The starting design was a 114-residue nanobody set against the strands and loops of a transcriptional coactivator p15 (PC4) C-terminal domain-containing protein from Ditrysia. All structures and binding effects described here were inferred by computation, not observed.

Target sequence, possibly one domain of the protein: MQVVVAVIVTTDQSIEIHHQIKKAKTTQSTRTNDKEPTWVLQGKKLVKVREFKGKCYVDVREFYEKNGELLPGKKGISLTPEQWRKLLSLGDEINETISTLC

Starting design: QVQLVESGGGLVQAEGSLRLSCLVSGDTLRNSLLGWYRQAPGKQREFVARIIGGGDISYADSVRGRFTISKDNSKKTLYLQMGSLQPEDTAVYYCRLEGRGNYWGQGTQVTVSS

In silico complex, binder last:
């Protein structure tokens, strides 16, 4: 039974009224404010899409941990969407060069 | 659409163990940050443990050595193995995914009796 909460709550009858109001919330995930969608590149090197002063950036950056929070470090770069697309367009050439030099 | 569903909570005696699970649907665990947080009555939600897609793991000081976070990508499930439980660990435990979107589960109650 998924509803272990009902077992924990021992006074079912007096709570049934509140049960009707709250039952819609117990089975769903809640999406938070997603102003910084995030992807893990490797370790604490993250890629974020973020807004700053009305403009979007692709931020590629090393993060560090402080008190359970991941905070941006000094090593990284914020790219405009145009710069990001340019970088992607260079991908095949860079990959070929990697194969040749490495 | 991403959904996070926690399970495995319940009532346990002090020094006991529980394993929480968080099933993730609608996304992959691979490139996301995954974590557990908890909220005791009257307190702010606090960080418990985090696993980053490449396997980098962090714990809050209060649980280090007693709790273990892990994941199984094939089952799309995040786990929290809780050992040596104390009454102070009583809280609603939430899983969290930070990826293309940011999501919280609905929470699962853990109650540790003395």
């Amino acid at each position: 039974m998924q509803v272990v909460v009902a077992v924990i709550v021992t006074t079912d009858q007096s709570i049934e009224i509140h049960h009707q109001i709250k039952k819609a919330k117990t089975t769903q995930s809640t999406r938070t404010n997603d102003k910084e969608p995030t992807w893990v590149l490797q370790g604490k090197k993250l890629v974020k899409v973020r807004e700053f002063k009305g403009k979007c950036y692709v931020d590629v950056r090393e993060f560090y941990e402080k008190n359970g929070e991941l905070l941006p470090g000094k090593k990284g770069i914020s790219l405009t969407p145009e710069q990001w697309r340019k970088l992607l367009s260079l991908g095949d050439e860079i990959n070929e060069t990697i194969s040749t030099l490495c | 659409q991403v959904q996070l569903v926690e399970s495995g909570g319940g009532l346990v005696q002090a020094e006991g163990s529980l394993r929480l699970s968080c099933l993730v649907s609608g996304d992959t665990l691979r490139n996301s940050l995954l974590g557990w947080y908890r909220q005791a009555p009257g307190k702010q939600r606090e960080f418990v443990a985090r696993i980053i897609g490449g396997g980098d793991i962090s714990y809050a000081d209060s649980v280090r050595g007693r709790f273990t976070i892990s994941k199984d990508n094939s089952k799309k499930t995040l786990y929290l193995q809780m050992g040596s439980l104390q009454p102070e660990d009583t809280a609603v435990y939430y899983c969290r995914l930070e990826g293309r979107g940011n999501y919280w589960g609905q929470g699962t109650q853990v109650t540790v009796s003395s």

Numbering runs sequentially along each chain, without an antibody scheme, and residues belong to the binder unless assigned to the target.

Much of the modelled interface joined backbone to backbone: Asn31 in CDR1, Gly99 and Asn102 in CDR3, and framework Trp104 hydrogen-bonded to target Val40, Thr38, Thr32 and Thr30, respectively. Leu33 and Ile52 covered a hydrophobic patch formed by target Val40, Leu46 and Leu70, while Arg50 and Ser58 in CDR2 met target Glu65. This design served as the first lead, and each variant was built from and compared with the current lead.

## Variant 1

The complex bearing Gly101Pro/Tyr103Leu was predicted to be looser than that of the current lead. In CDR3, Gly101 had grazed target Asp34, and Tyr103 had rested against target Arg31. The variant could not be placed reliably. Proline may have constrained the loop, or leucine may have been a poor substitute for a flat ring beside arginine.

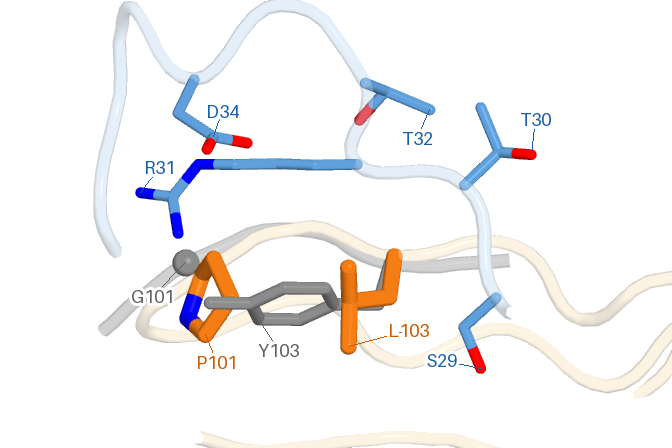
Gly101Pro/Tyr103Leu overlaid on the earlier pose near target Arg31 and Asp34, with old side chains gray, new ones orange and target residues blue. In every panel, a dashed line is a polar contact in that particular model; a bond that most other predictions lack is treated as absent in the text.

## Variant 2

Here Arg50Phe/Ser58Asn sharply lowered predicted binding. Arg50 had formed a salt bridge with target Glu65, bonded to the backbone of target Gly68 and leaned on target Leu70, while Ser58 had bonded to the same glutamate. No dependable pose emerged. Phenylalanine could supply neither of arginine's polar interactions, although the edit at 58 may also have contributed.

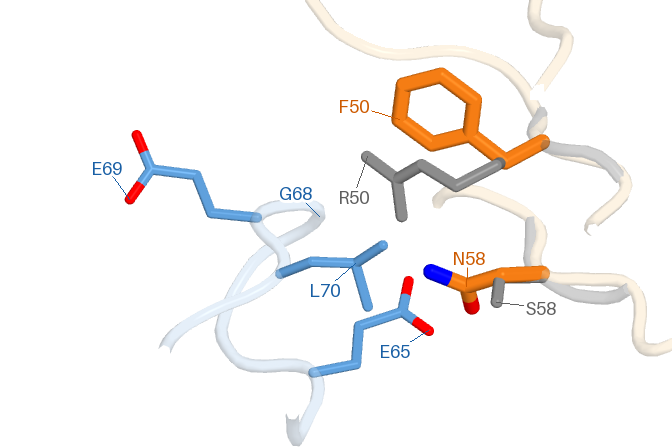
Arg50Phe/Ser58Asn overlaid on the earlier pose beside target Glu65, Gly68 and Leu70.

## Variant 3

Modelled engagement of the target by the Ile52Leu/Gly99Gln variant waned greatly. Ile52 had touched target Val40 and Leu70, and Gly99 had paired with target Thr38. The new arrangement was uncertain, but altered branching at 52 or a side chain crowding the paired backbone at 99 could have spoiled the fit.

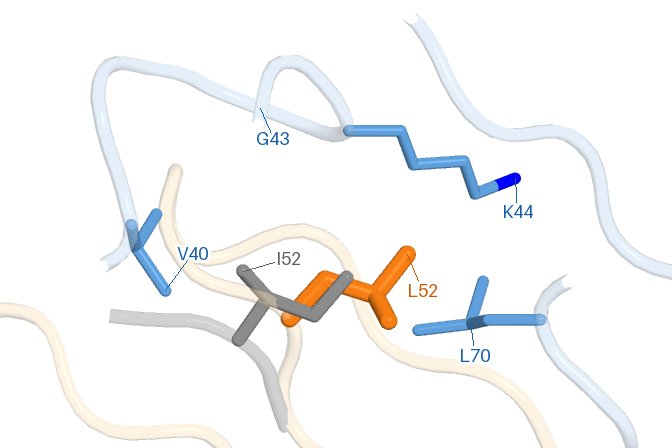
Ile52Leu overlaid on the earlier pose near target Val40 and Leu70.

## Variant 4

The complex bearing Leu33Ile/Glu98Lys was predicted to be tighter, and this variant became the current lead. Glu98 in CDR3 had only brushed target Thr38. Lys98 packed against it, formed a salt bridge with target Asp34 and bonded to the backbone of target Glu36, suggesting that a positive charge suited this acidic loop. Ile33 kept contact with target Leu46 but exchanged target Thr38 and Val40 for Leu70.

The binder also shifted, bringing Asp56 against target Lys44 and adding hydrogen bonds from Asn102 to target Thr32 and from Gln106 to the backbone of target Gln28. Neither edit was tested alone.

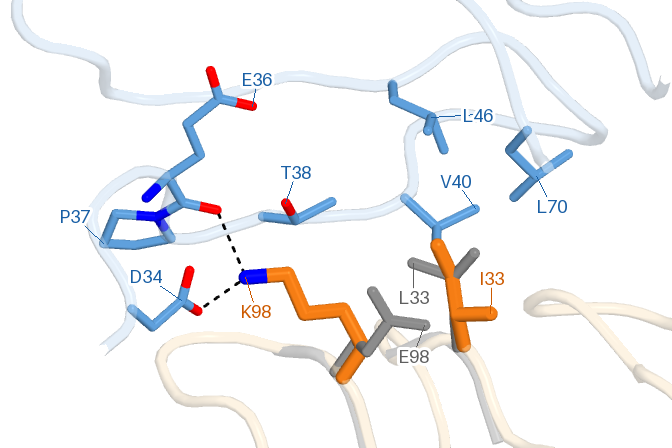
Leu33Ile/Glu98Lys with target Asp34, Glu36, Thr38, Leu46 and Leu70.

## Variant 5

Here Asn31Asp/Ile52Trp/Gly99Leu greatly lowered computed binding. The edits fell on the backbone partners of target Val40 and Thr38 and on a side chain covering the hydrophobic patch. No reliable pose was found, perhaps because tryptophan or leucine needed more room than the interface offered.

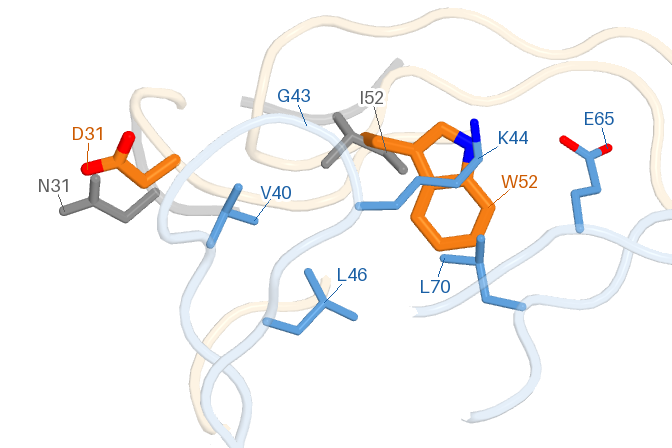
Asn31Asp/Ile52Trp overlaid on the earlier pose near target Val40, Leu46 and Leu70.

## Variant 6

Predicted engagement by the Asn31Gln/Ile52Thr variant fell steeply, and its placement was unresolved. Glutamine lengthened the residue paired with target Val40. Threonine kept isoleucine's branching but was smaller and more polar, probably a poorer match for target Val40 and Leu70.

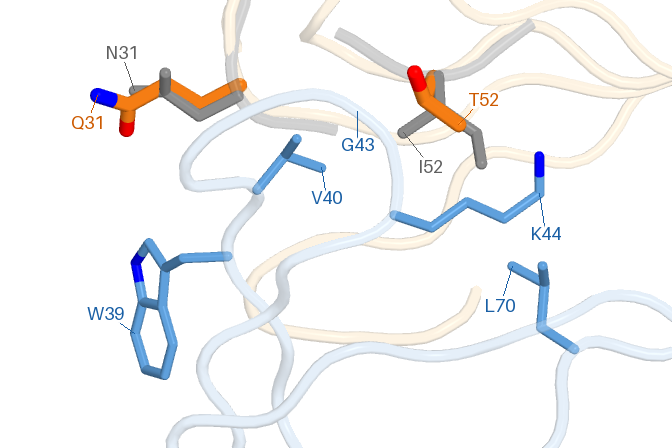
Asn31Gln/Ile52Thr overlaid on the earlier pose near target Trp39, Val40 and Leu70.

## Variant 7

With Asn31Met/Arg50Asn, the complex was expected to be far looser, and no trustworthy structure emerged. Asparagine was probably too short to reproduce Arg50's reach across target Glu65, Gly68 and Leu70. Methionine may separately have disturbed the pairing of CDR1 with target Val40.

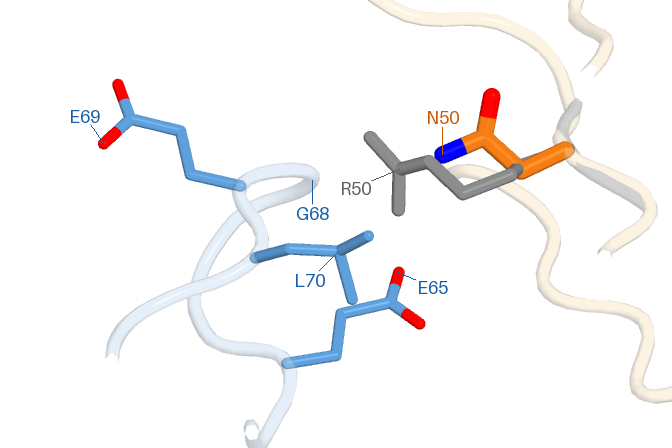
Arg50Asn overlaid on the earlier pose beside target Glu65, Gly68 and Leu70.

## Variant 8

Here Asp56Tyr/Arg100Gln cut predicted binding severely. Asp56 in CDR2 had formed a salt bridge with target Lys44, and Arg100 in CDR3 had lain against target Trp39. The new contacts could not be established, but both edits removed a charge that plausibly helped: an anion beside lysine and a cation beside an aromatic ring.

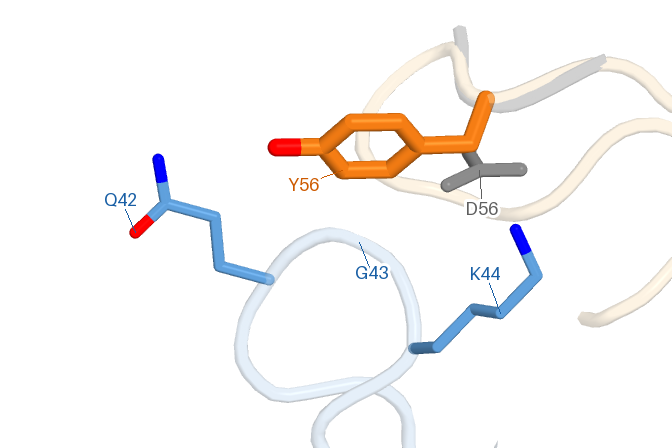
Asp56Tyr overlaid on the earlier pose near target Gly43 and Lys44.

## Variant 9

Computed engagement by the Arg50Lys/Lys98Arg/Asn102Thr variant waned sharply, leaving no clear pose. The replaced residues had bonded to target Glu65, Asp34 and Thr32, respectively. Since every charge was preserved, side-chain shape or hydrogen-bond geometry apparently mattered at one or more of these positions.

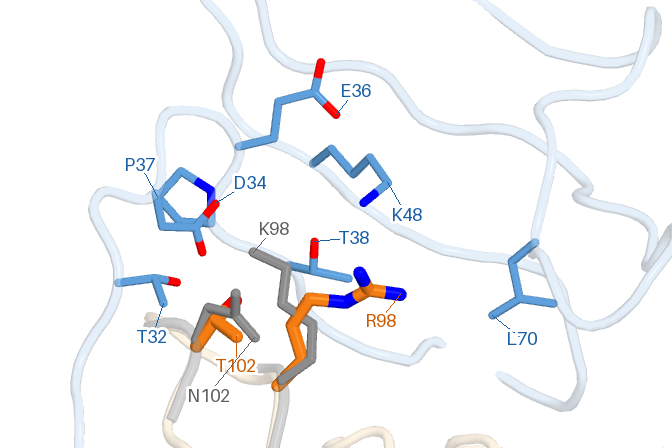
Lys98Arg/Asn102Thr overlaid on the earlier pose near target Thr32, Asp34 and Glu36.

## Variant 10

The complex bearing Ser32Asn/Gly99Leu was predicted to be much looser, and its geometry was uncertain. Ser32 in CDR1 had scarcely touched target Val40, whereas Gly99 had paired with target Thr38. As in variants 3 and 5, losing glycine's compactness and flexibility was a plausible cause, though not an isolated one.

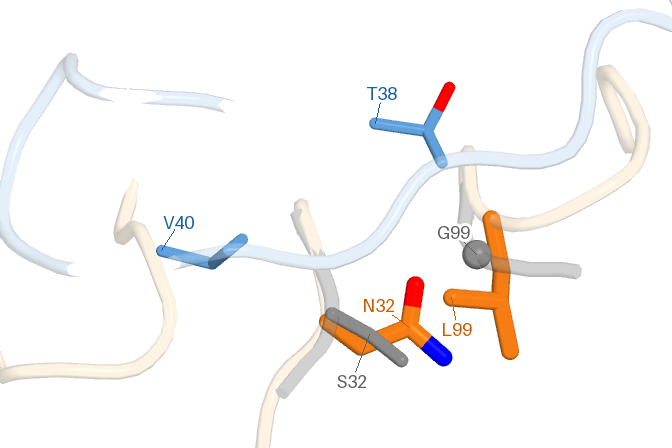
Ser32Asn/Gly99Leu with target Thr38 and Val40.

## Variant 11

Here Asn31Tyr/Ile33Tyr greatly reduced modelled binding. Asn31 had paired with target Val40, and Ile33 had nestled against target Leu46 and Leu70. Two large rings may have overcrowded this face of CDR1, but there was no reliable pose to confirm it.

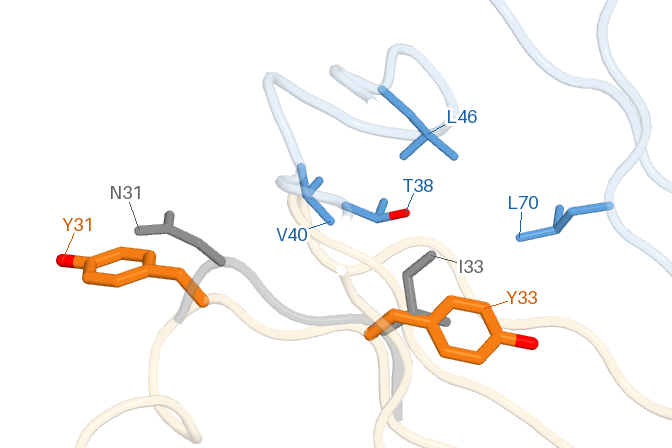
Asn31Tyr/Ile33Tyr overlaid on the earlier pose near target Val40, Leu46 and Leu70.

## Variant 12

Predicted engagement by the Ser32Gly/Gly101Leu/Tyr103Phe variant waned. Position 32 remained marginal, Phe103 kept the contact with target Arg31, and Leu101 joined it there. Arg100 gained a backbone bond to target Thr38, but Lys98 stopped packing against that residue, and Asn31 lost its backbone bond to target Val40. Those losses may have outweighed the additions.

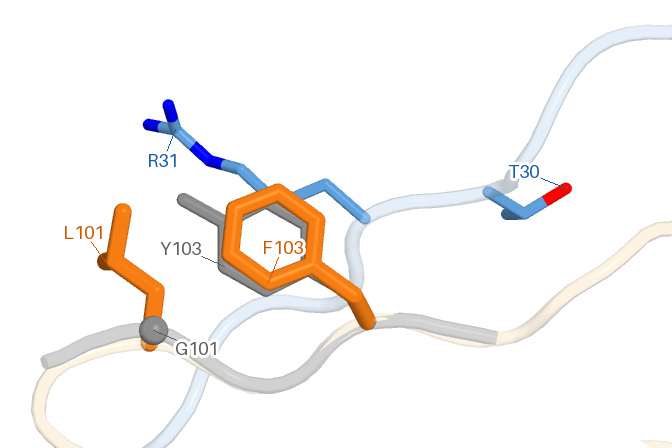
Gly101Leu/Tyr103Phe near target Thr30 and Arg31, with the old binder overlaid on the new pose.

## Variant 13

With Arg50Met/Ile52Leu/Gly101His, the computed complex was far looser. Met50 lay against target Glu65, Gly68 and Leu70 without arginine's salt bridge or hydrogen bond, Leu52 only skimmed the surface, and Asp56 lost its packing against target Lys44. His101 reached target Arg31, and other contacts appeared, including Ile33 with target Val40, but they apparently could not offset the losses in CDR2.

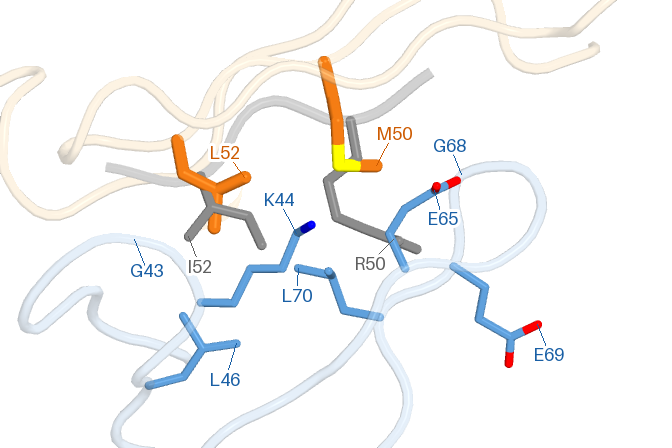
Arg50Met/Ile52Leu with target Lys44, Glu65, Gly68 and Leu70.

## Variant 14

Here Ser32Ala/Gly101Glu lowered predicted binding sharply. Ala32 still grazed target Val40, and Glu101 gained a salt bridge with target Arg31, while Lys98 lost its packing against target Thr38. These contacts did not explain so large a decline. Every replacement of Gly101 accompanied a setback, so the loop may have needed glycine's flexibility.

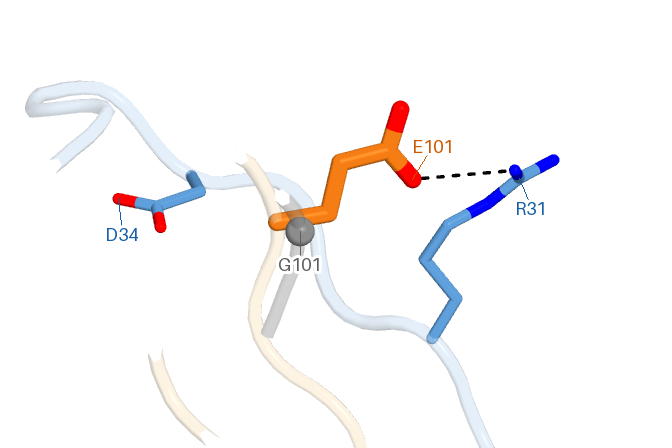
Gly101Glu near target Arg31 and Asp34, with the old binder overlaid on the new pose.

## Variant 15

Modelled engagement by the Arg50Tyr/Ser58Lys/Gly99Thr variant dropped steeply, with no credible placement. Both polar partners of target Glu65 were replaced, as was the glycine paired with target Thr38. Any attraction between Lys58 and that glutamate may have been opposed by nearby target Lys44.

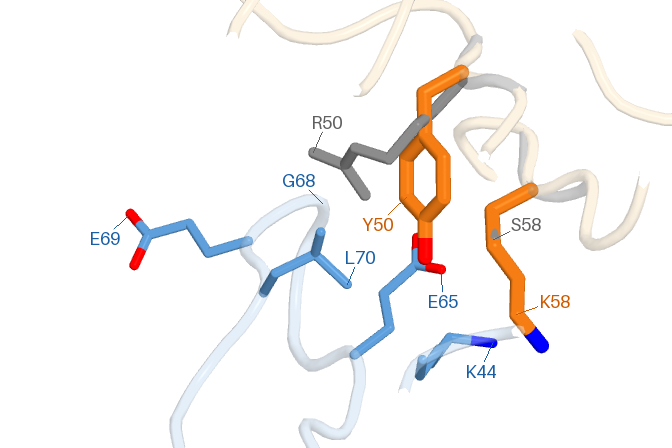
Arg50Tyr/Ser58Lys overlaid on the earlier pose near target Lys44, Glu65 and Leu70.

## Variant 16

The complex bearing Ser32Phe/Arg100Tyr/Asn102Leu was expected to be looser. Phe32 stayed peripheral, while Tyr100 kept contact with target Trp39 and added a backbone bond to target Thr38. Leu102 retained the backbone pairing with target Thr32 but lost the additional hydrogen bond to it. The binder shifted and, as in variant 12, Asn31 lost its bond to target Val40, a possible shared cause.

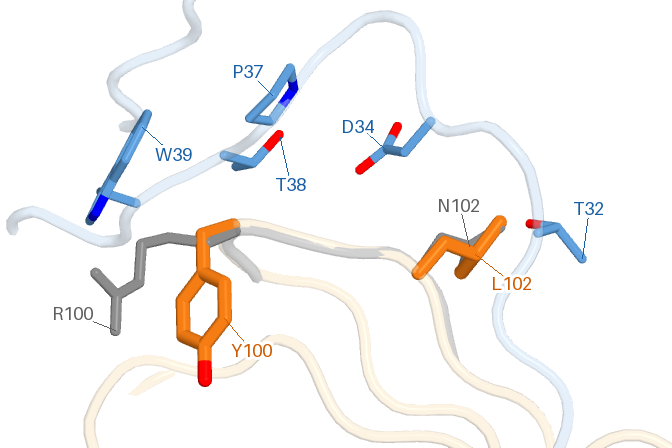
Arg100Tyr/Asn102Leu near target Thr32, Thr38 and Trp39, with the old binder overlaid on the new pose.

## Variant 17

Here Ser32Ile/Ser58Asp raised predicted binding, and both edits entered the current lead. Ile32, like serine, barely reached target Val40. Asp58 gave up serine's hydrogen bond to target Glu65, though it still lay against that residue, and formed a salt bridge with target Lys44, which Ile52 now also touched.

The gain came although Arg50 lost its salt bridge and Asp56 and Lys98 lost some packing. The new charge pair may have compensated, but a contribution from Ile32 could not be excluded.

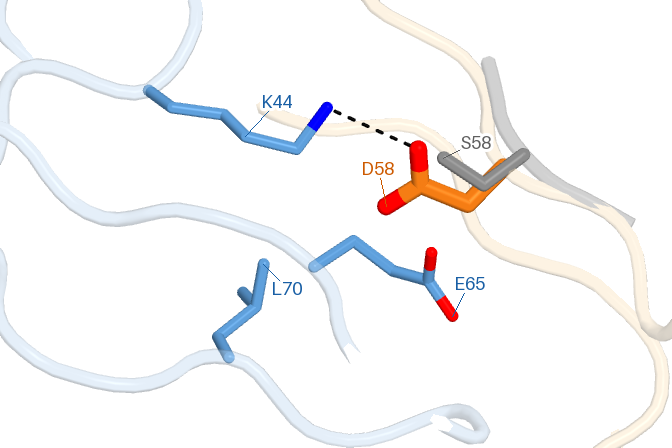
Ser58Asp with target Lys44, Glu65 and Leu70.

## Variant 18

Computed engagement by the Gly54Asp/Gly55Ser/Asn102Thr variant intensified, making it the current lead. Thr102 kept the backbone pairing with target Thr32, while its other hydrogen bond moved to target Asp34. Positions 54 and 55 made no lasting target contact before or after, so any effect was probably indirect, through the shape of CDR2. Asp56 and Lys98 regained their packing against target Lys44 and Thr38, although Asp58 now sat close to the like charge of target Glu65. The three edits' contributions could not be separated.

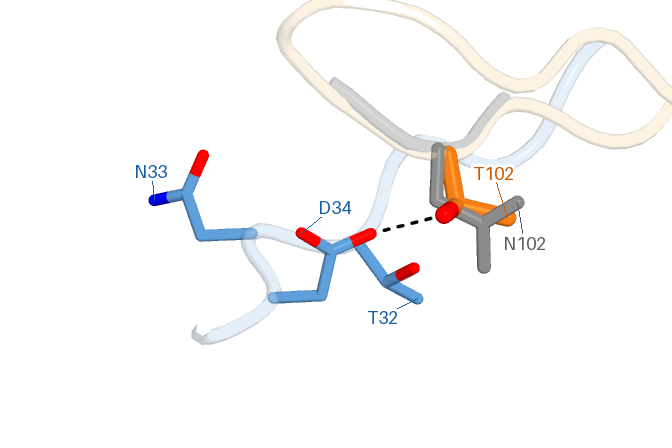
Asn102Thr with target Thr32, Asn33 and Asp34.

## Variant 19

The complex bearing Gly53Lys/Asp56Glu was predicted to be far looser. In CDR2, Gly53 had brushed target Val40, and Asp56 had fitted against target Gly43 and Lys44, forming a salt bridge with the latter. No firm pose was obtained. Lysine may have brought unwelcome bulk and charge, or the longer glutamate may have misaligned the bridge.

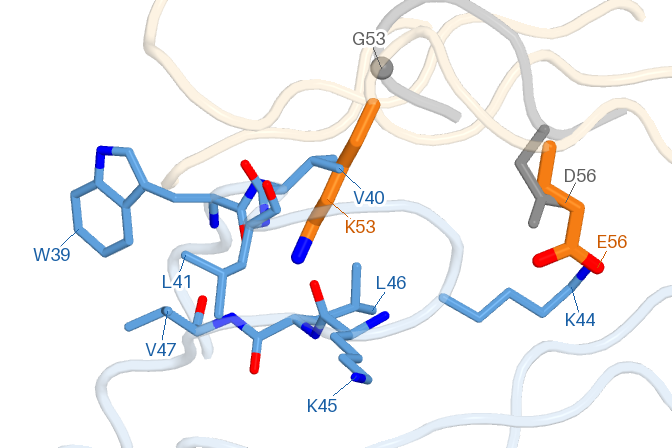
Gly53Lys/Asp56Glu overlaid on the earlier pose near target Val40, Lys44 and Lys45.

## What the target wants

The best design was variant 18, which carried Ser32Ile/Leu33Ile/Gly54Asp/Gly55Ser/Ser58Asp/Glu98Lys/Asn102Thr. It was predicted to bind far better than the starting design, with a confidently modelled interface.

Final design: QVQLVESGGGLVQAEGSLRLSCLVSGDTLRNIILGWYRQAPGKQREFVARIIGDSDIDYADSVRGRFTISKDNSKKTLYLQMGSLQPEDTAVYYCRLKGRGTYWGQGTQVTVSS

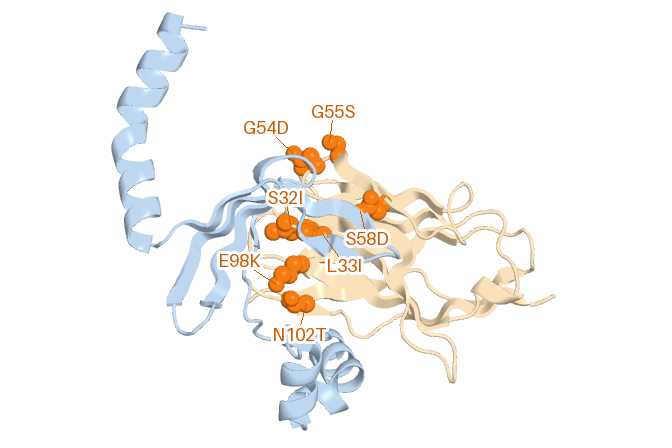
The final complex, with the target pale blue, the binder pale orange and side chains that differ from the start as orange spheres.

The predictions favored a binder that kept backbone pairing from positions 31, 99, 102 and 104 to the target's strands. Around that frame, they favored isoleucines at 33 and 52 over the hydrophobic patch, Arg50 reaching target Gly68 and Leu70, and Arg100 and Tyr103 against target Trp39 and Arg31. Improvements accompanied a closer match to the target's charged loops: lysine at 98 and a small hydrogen-bonding threonine at 102 toward target Asp34, and aspartate at 58 joining Asp56 at target Lys44.

The predictions disfavored variants that replaced Gly99 or Gly101, changed Asn31, Arg50, Ile52 or Asp56, or put large rings on the hydrophobic patch. Because edits always came in groups, these were patterns rather than proven requirements of single residues. Even so, conservative swaps were not reliably tolerated, and an added contact, even a salt bridge, did not guarantee better predicted binding.